Engineer: The target is the bacterial RsbT antagonist protein RsbS: MMTSESISVIRIHDVLLVTMPPDPDDTSVTILQEKVLNAMERYRVKGLVLDISAVQTMDSFFARVVAETAQMVVLMGGKTVIAGMQPSVAITATQLGLTLGGALTALNADLALDMISDIFQRGR

The starting minibinder is: MSKEEEKELAIKYLKLFGDLKEYAESKNLSKEEAKEKFKDEFKKMESYFKDFFTEDEIIDIILNQ

Here is the predicted structure of the unmutated complex.
């Protein structure tokens, strides 16, 4: 059995919880957007929580894919919350001038799930 | 990178959590309640920024921005 861990995708109520591994390879990052958006359509949800709490380093390619995914979620009428961003990752994104597609940020996935649920309740 | 530059970047990072401030206000959480609810996260931030900020200072930067 191959033990190559990749991106985890789980539905929780009306939200897709996507968990990044600690050192996602370029292949996994390359397909992230398609994998996430296809799952959101399959489950008919418009909330995305992207949990990157295990990620210790970020390069510009990973950051761009995350930002583009968040922008596509907005086009679908949804919202993205990036959860658990470590200081080293956020500092790198800031130094590169990256906005991460206007996604919201949260300390952890639990807070992100609460925040996105509250947002959808207000928008009803 | 100088210590002053590192401190400025740390402040920029902590200000990413303005949504935590809005969340705490919407749920009427006090500083002490927020500290307990997210204690593991604040302890990790304190460990990372131990040369610049205490846990209470980190919480104040996030909640009072």
């Amino acid at each position: 059995m191959m033990t190559s861990e990749s991106i985890s995708v789980i539905r929780i109520h009306d939200v897709l919880l996507v968990t990044m591994p600690p050192d996602p390879d370029d292949t996994s990052v390359t397909i992230l957007q398609e994998k996430v958006l296809n799952a959101m359509e399959r489950y008919r949800v418009k909330g995305l929580v992207l949990d990157i709490s295990a990620v210790q380093t970020m390069d510009s390619f990973f950051a761009r894919v995350v930002a583009e995914t968040a922008q596509m979620v907005v086009l679908m009428g949804g919202k993205t919350v990036i959860a658990g961003m470590q200081p080293s990752v956020a500092i790198t994104a800031t130094q590169l001038g990256l906005t991460l597609g206007g996604a919201l940020t949260a300390l952890n996935a639990d807070l992100a799930l609460d925040m996105i649920s509250d947002i959808f309740q207000r928008g009803r | 990178m100088s210590k002053e530059e590192e401190k400025e970047l740390a402040i920029k990072y902590l200000k990413l959590f303005g949504d935590l401030k809005e969340y705490a206000e919407s749920k009427n959480l006090s500083k002490e309640e927020a500290k307990e609810k997210f204690k593991d996260e604040f302890k990790k931030m304190e460990s990372y920024f131990k040369d610049f900020f205490t846990e209470d200072e980190i919480i104040d930067i996030i909640l009072n921005q």

All structures and effects on binding here come from computation, not experiment.

What happens with the binder swaps E41->D and F42->L?

Analyst: The pair ranks worse than the start, which remains our reference, the best design so far. E41, on the binder's second helix, lies against target L107 and hydrogen-bonds to N108, while F42 has no consistent partner. The variant cannot be placed reliably, and neither swap can be singled out.

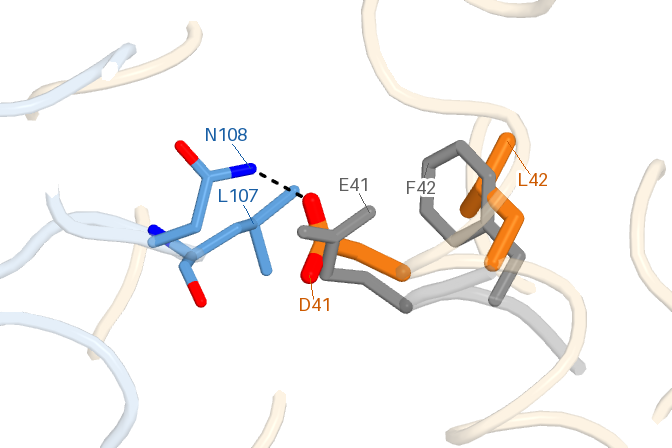
E41->D and F42->L near target L107 and N108, with old side chains gray, new ones orange and target residues blue. Only one of the repeated predictions is pictured each time, with dashes for its possible hydrogen bonds; the text goes by what most predictions agree on, which may be fewer bonds.

Engineer: What about Y48->V?

Analyst: It is expected to reduce affinity. Binder Y48 rests against target P87 and S88, and with valine the binding arrangement becomes uncertain. A short, branched side chain probably cannot cover what the ring does.

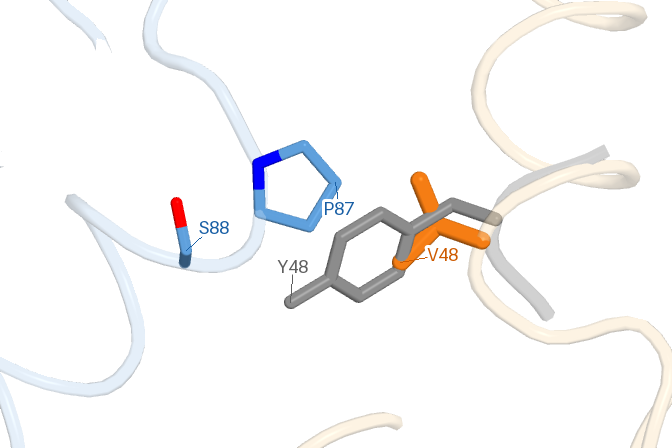
Y48->V beside target P87 and S88.

Engineer: And S26->R, on the first helix?

Analyst: That ranks better and becomes the reference. Serine makes no lasting contact, whereas arginine forms a salt bridge with target D114. Its length and positive charge seem to suit this acidic stretch of helix.

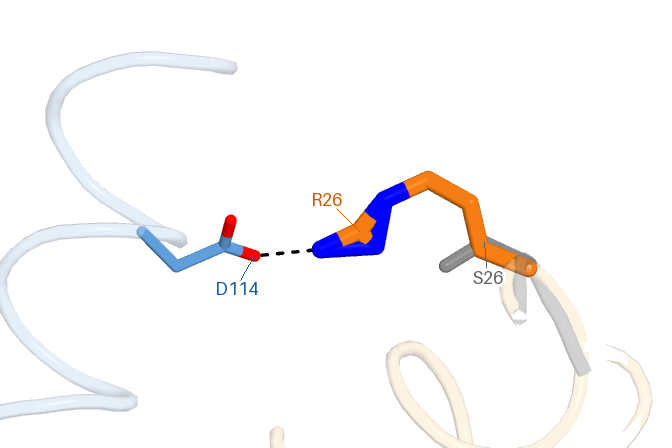
S26->R with target D114, the old binder laid onto the new pose.

Engineer: How does F38->Y fare?

Analyst: It ranks worse. Either ring sits against target L107 and L111. Elsewhere, some contacts appear, such as binder Y23 with target M115, and others go, such as binder L9 with target T94. These shifts offer no clear explanation.

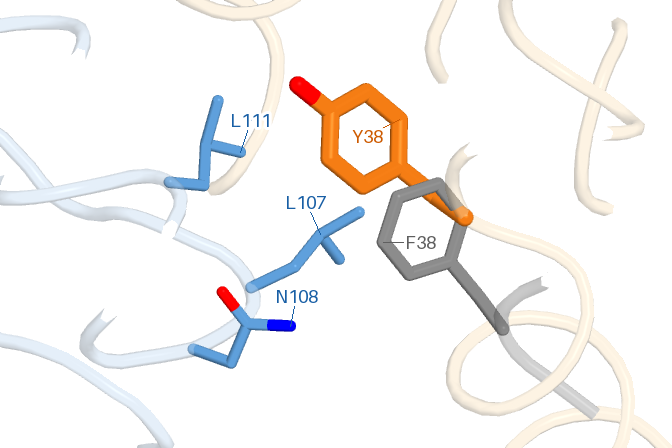
F38->Y beside target L107, N108 and L111.

Engineer: The next step combines F17->L and E41->M.

Analyst: Predicted affinity falls sharply. In the reference, binder F17 covers target A106 and L107, and binder E41 hydrogen-bonds to target N108. The variant has no dependable pose. Losing the ring, the polar partner or both could be responsible.

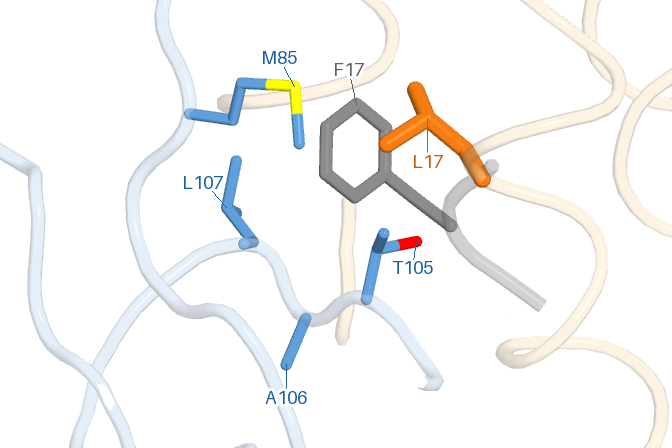
F17->L among target M85, T105, A106 and L107.

Engineer: What do F38->W and M45->W do?

Analyst: Together they rank worse. Binder W45 leans on target L107, which methionine only grazes, but W38 keeps little of phenylalanine's contact with target L107 and L111. Binder R26 also loses its salt bridge. Two tryptophans may be too bulky for this patch.

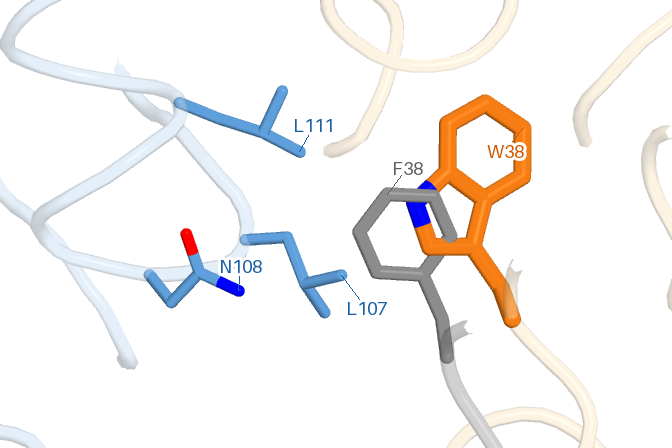
F38->W beside target L107, N108 and L111.

Engineer: And E41->D alone?

Analyst: It is expected to reduce affinity. Aspartate keeps the contact with target L107 and the hydrogen bond to N108. Binder M45 gains contact with L107, but binder M1, L9 and Y48 lose target Q95, T94 and S88, respectively. The shorter side chain may shift how the binder sits.

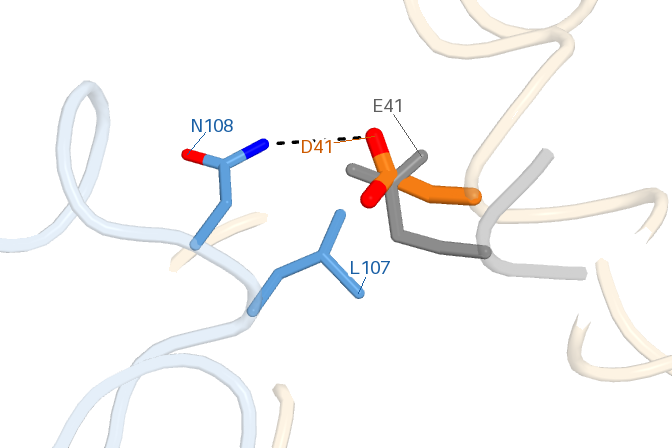
E41->D with target L107 and N108.

Engineer: What about D19->Q with E41->Q?

Analyst: That ranks far worse, with no trustworthy placement. Binder D19 touches target A106 and M115 and hydrogen-bonds to the L107 backbone, while binder E41 bonds to target N108. Replacing both acids with amides may disturb these polar contacts, though the two effects cannot be separated.

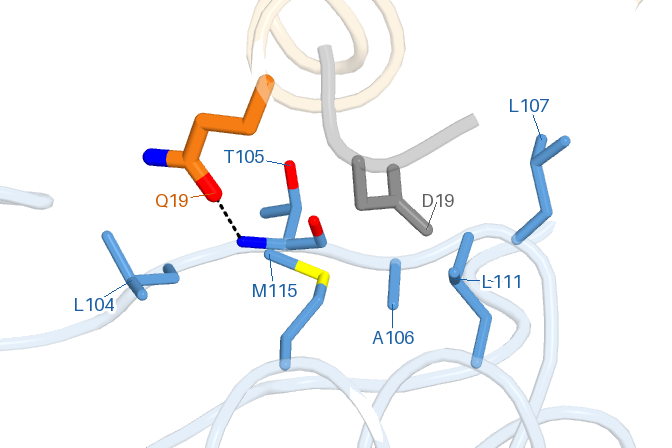
D19->Q near target A106, L107 and M115.

Engineer: How about E46->H, on the second helix?

Analyst: It ranks worse. Neither side chain steadily engages the target. Binder M1 loses contact with target Q95, but that does little to explain the result.

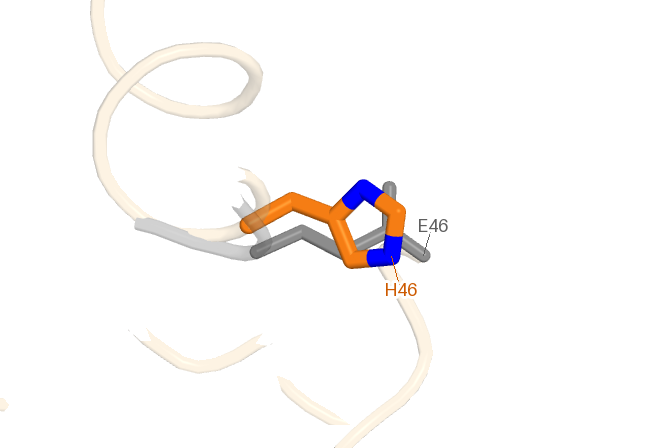
E46->H, with no target residue close enough to draw.

Engineer: Next are F17->V and D19->E.

Analyst: They are expected to reduce affinity greatly, and the pose becomes unclear. Valine offers target A106 and L107 less surface than phenylalanine. Glutamate keeps the charge but may be too long for aspartate's backbone hydrogen bond. Either could matter.

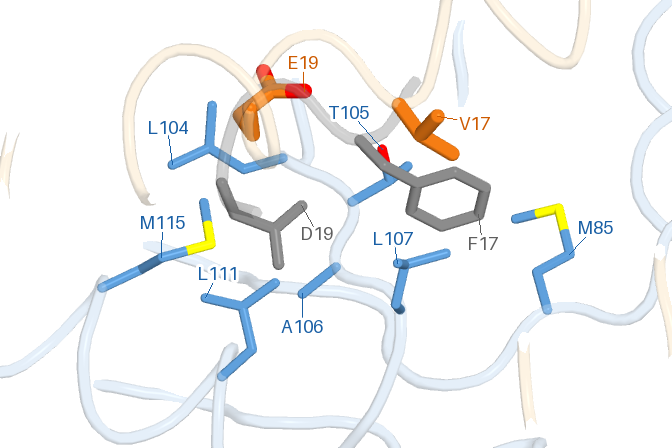
F17->V and D19->E near target A106, L107 and M115.

Engineer: What does Y13->H do?

Analyst: It ranks far worse. Binder Y13, on the first helix, hydrogen-bonds to the backbone of target M85 and nestles against Q86, P87 and A90. With histidine, no convincing complex emerges. The smaller, more polar ring probably cannot supply both the reach and the packing.

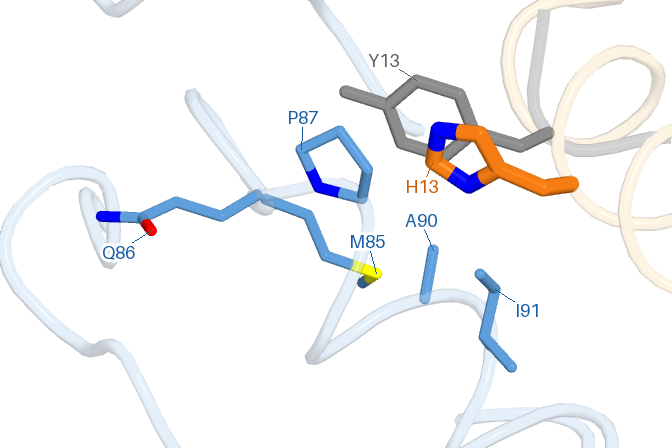
Y13->H among target M85, Q86, P87, A90 and I91.

Engineer: And Y13->H together with E41->T?

Analyst: Again a large drop in affinity is predicted, without a reliable pose. Threonine may fall short of target N108, which glutamate reaches, but the histidine swap alone already produces a large loss.

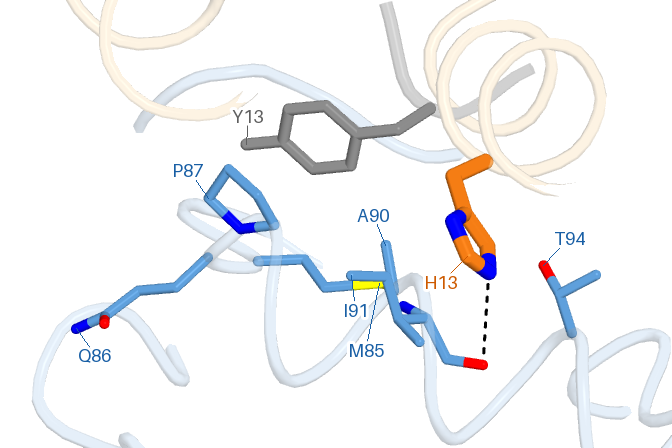
Y13->H near target M85, P87, A90 and T94.

Engineer: What about F17->R and D19->L?

Analyst: This step ranks far worse, and the binder's position is unresolved. Arginine brings charge to where phenylalanine meets nonpolar target A106 and L107, while leucine's side chain cannot hydrogen-bond as aspartate does. Both are plausible costs.

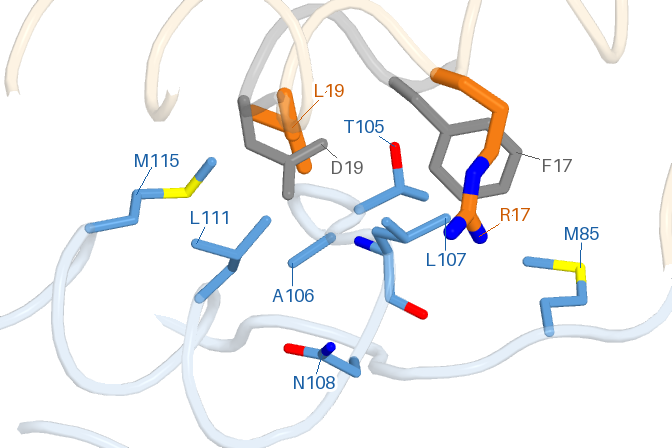
F17->R and D19->L near target A106, L107 and M115, the variant laid onto the earlier design's pose.

Engineer: How do D19->P and F38->Y fare?

Analyst: They are expected to enhance affinity, and both enter the reference. Proline gives up aspartate's hydrogen bond and only brushes target L104, T105 and M115, while binder Y38 stays on target L107 and L111. Binder F17 gains target T105, binder F42 gains L107, and binder Y23 hydrogen-bonds to target D114 as R26 loses its bridge there.

Since F38->Y alone ranks worse, proline appears to make the difference, at least alongside Y38. It can bend a helix and may reposition its neighbors.

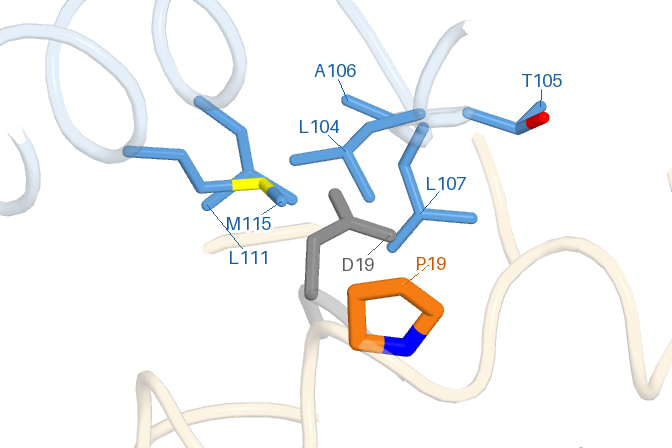
D19->P near target L104, T105, L107 and M115.

Engineer: And K27->E with E41->F?

Analyst: That ranks far worse, leaving no credible pose. In the reference, binder K27 forms a salt bridge with target D118, and binder E41 hydrogen-bonds to target N108. Reversing the charge may repel D118, and phenylalanine cannot make that hydrogen bond. Their separate costs are unknown.

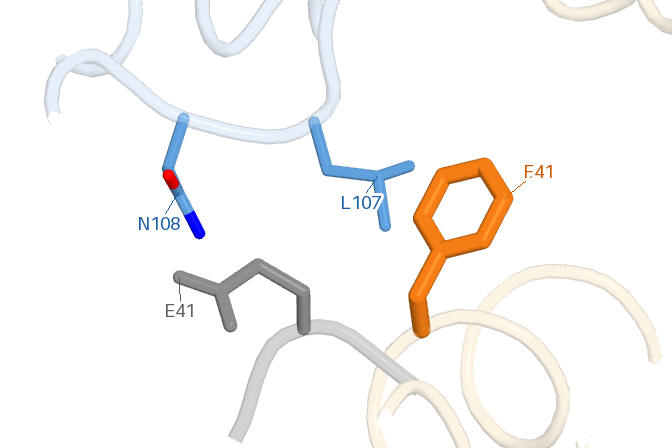
E41->F beside target L107 and N108.

Engineer: What does Y13->H do on this reference?

Analyst: It is again expected to reduce affinity greatly. Tyrosine still holds the target's M85 backbone and the surface around P87, and the histidine variant cannot be placed with confidence. The preference for tyrosine seems to persist despite the other changes.

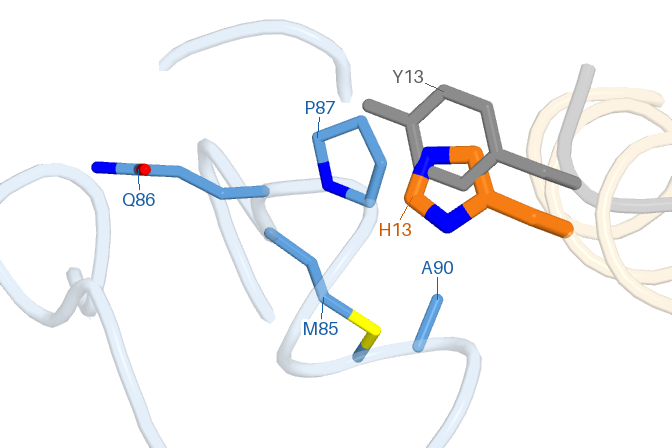
Y13->H with target M85, Q86, P87 and A90.

Engineer: What about K31->R and E41->D?

Analyst: The pair ranks better and is carried forward. Neither lysine nor arginine at binder position 31 has a steady target partner, and D41 retains glutamate's contacts with target L107 and N108. Binder Y13 adds packing against target M85, and binder Y23 and K27 against target D118. Binder Y23 loses its hydrogen bond to target D114, and binder M45 leaves target L107.

E41->D alone ranks worse on an earlier reference, so the gain may depend on R31, on P19 and Y38, or on the combination. The contacts do not settle which.

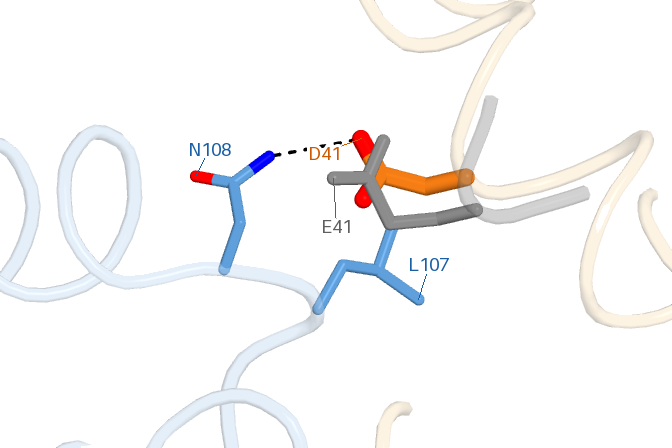
E41->D beside target L107 and N108.

Engineer: Which design is best overall?

Analyst: This one, carrying D19->P, S26->R, K31->R, F38->Y and E41->D. It ranks far better than the start, with a confidently predicted interface. Its sequence is: MSKEEEKELAIKYLKLFGPLKEYAERKNLSREEAKEKYKDDFKKMESYFKDFFTEDEIIDIILNQ

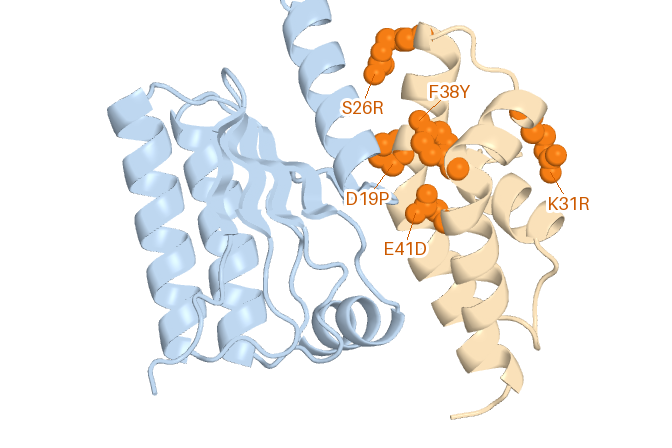
The final complex, with the target pale blue, the binder pale orange and side chains that differ from the start as orange spheres.

Engineer: What does this target want from a binder?

Analyst: The predictions favor contact with three regions. Around target P87, they favor aromatic rings: binder Y13, which also hydrogen-bonds to the target's M85 backbone, supported by binder Y48 and F49.

Across target T105 to L111, they favor nonpolar packing from binder L16, F17, L20, Y38 and F42, plus an acid at position 41 to hydrogen-bond with target N108. Whether glutamate or aspartate suits better seems to depend on the rest of the binder. Proline at 19 is favored in combination with Y38.

Along the target helix bearing D114 and D118, they favor binder Y23 for packing and long, positive side chains at 26 and 27. Both end up bridging to target D118, although R26 also lies near the like charge of target R122.

The predictions disfavor histidine at 13 or 46 and valine at 48. From paired swaps only, they also argue against losing the ring at 17, removing the acid at 41, reversing the charge at 27, or placing tryptophans at both 38 and 45.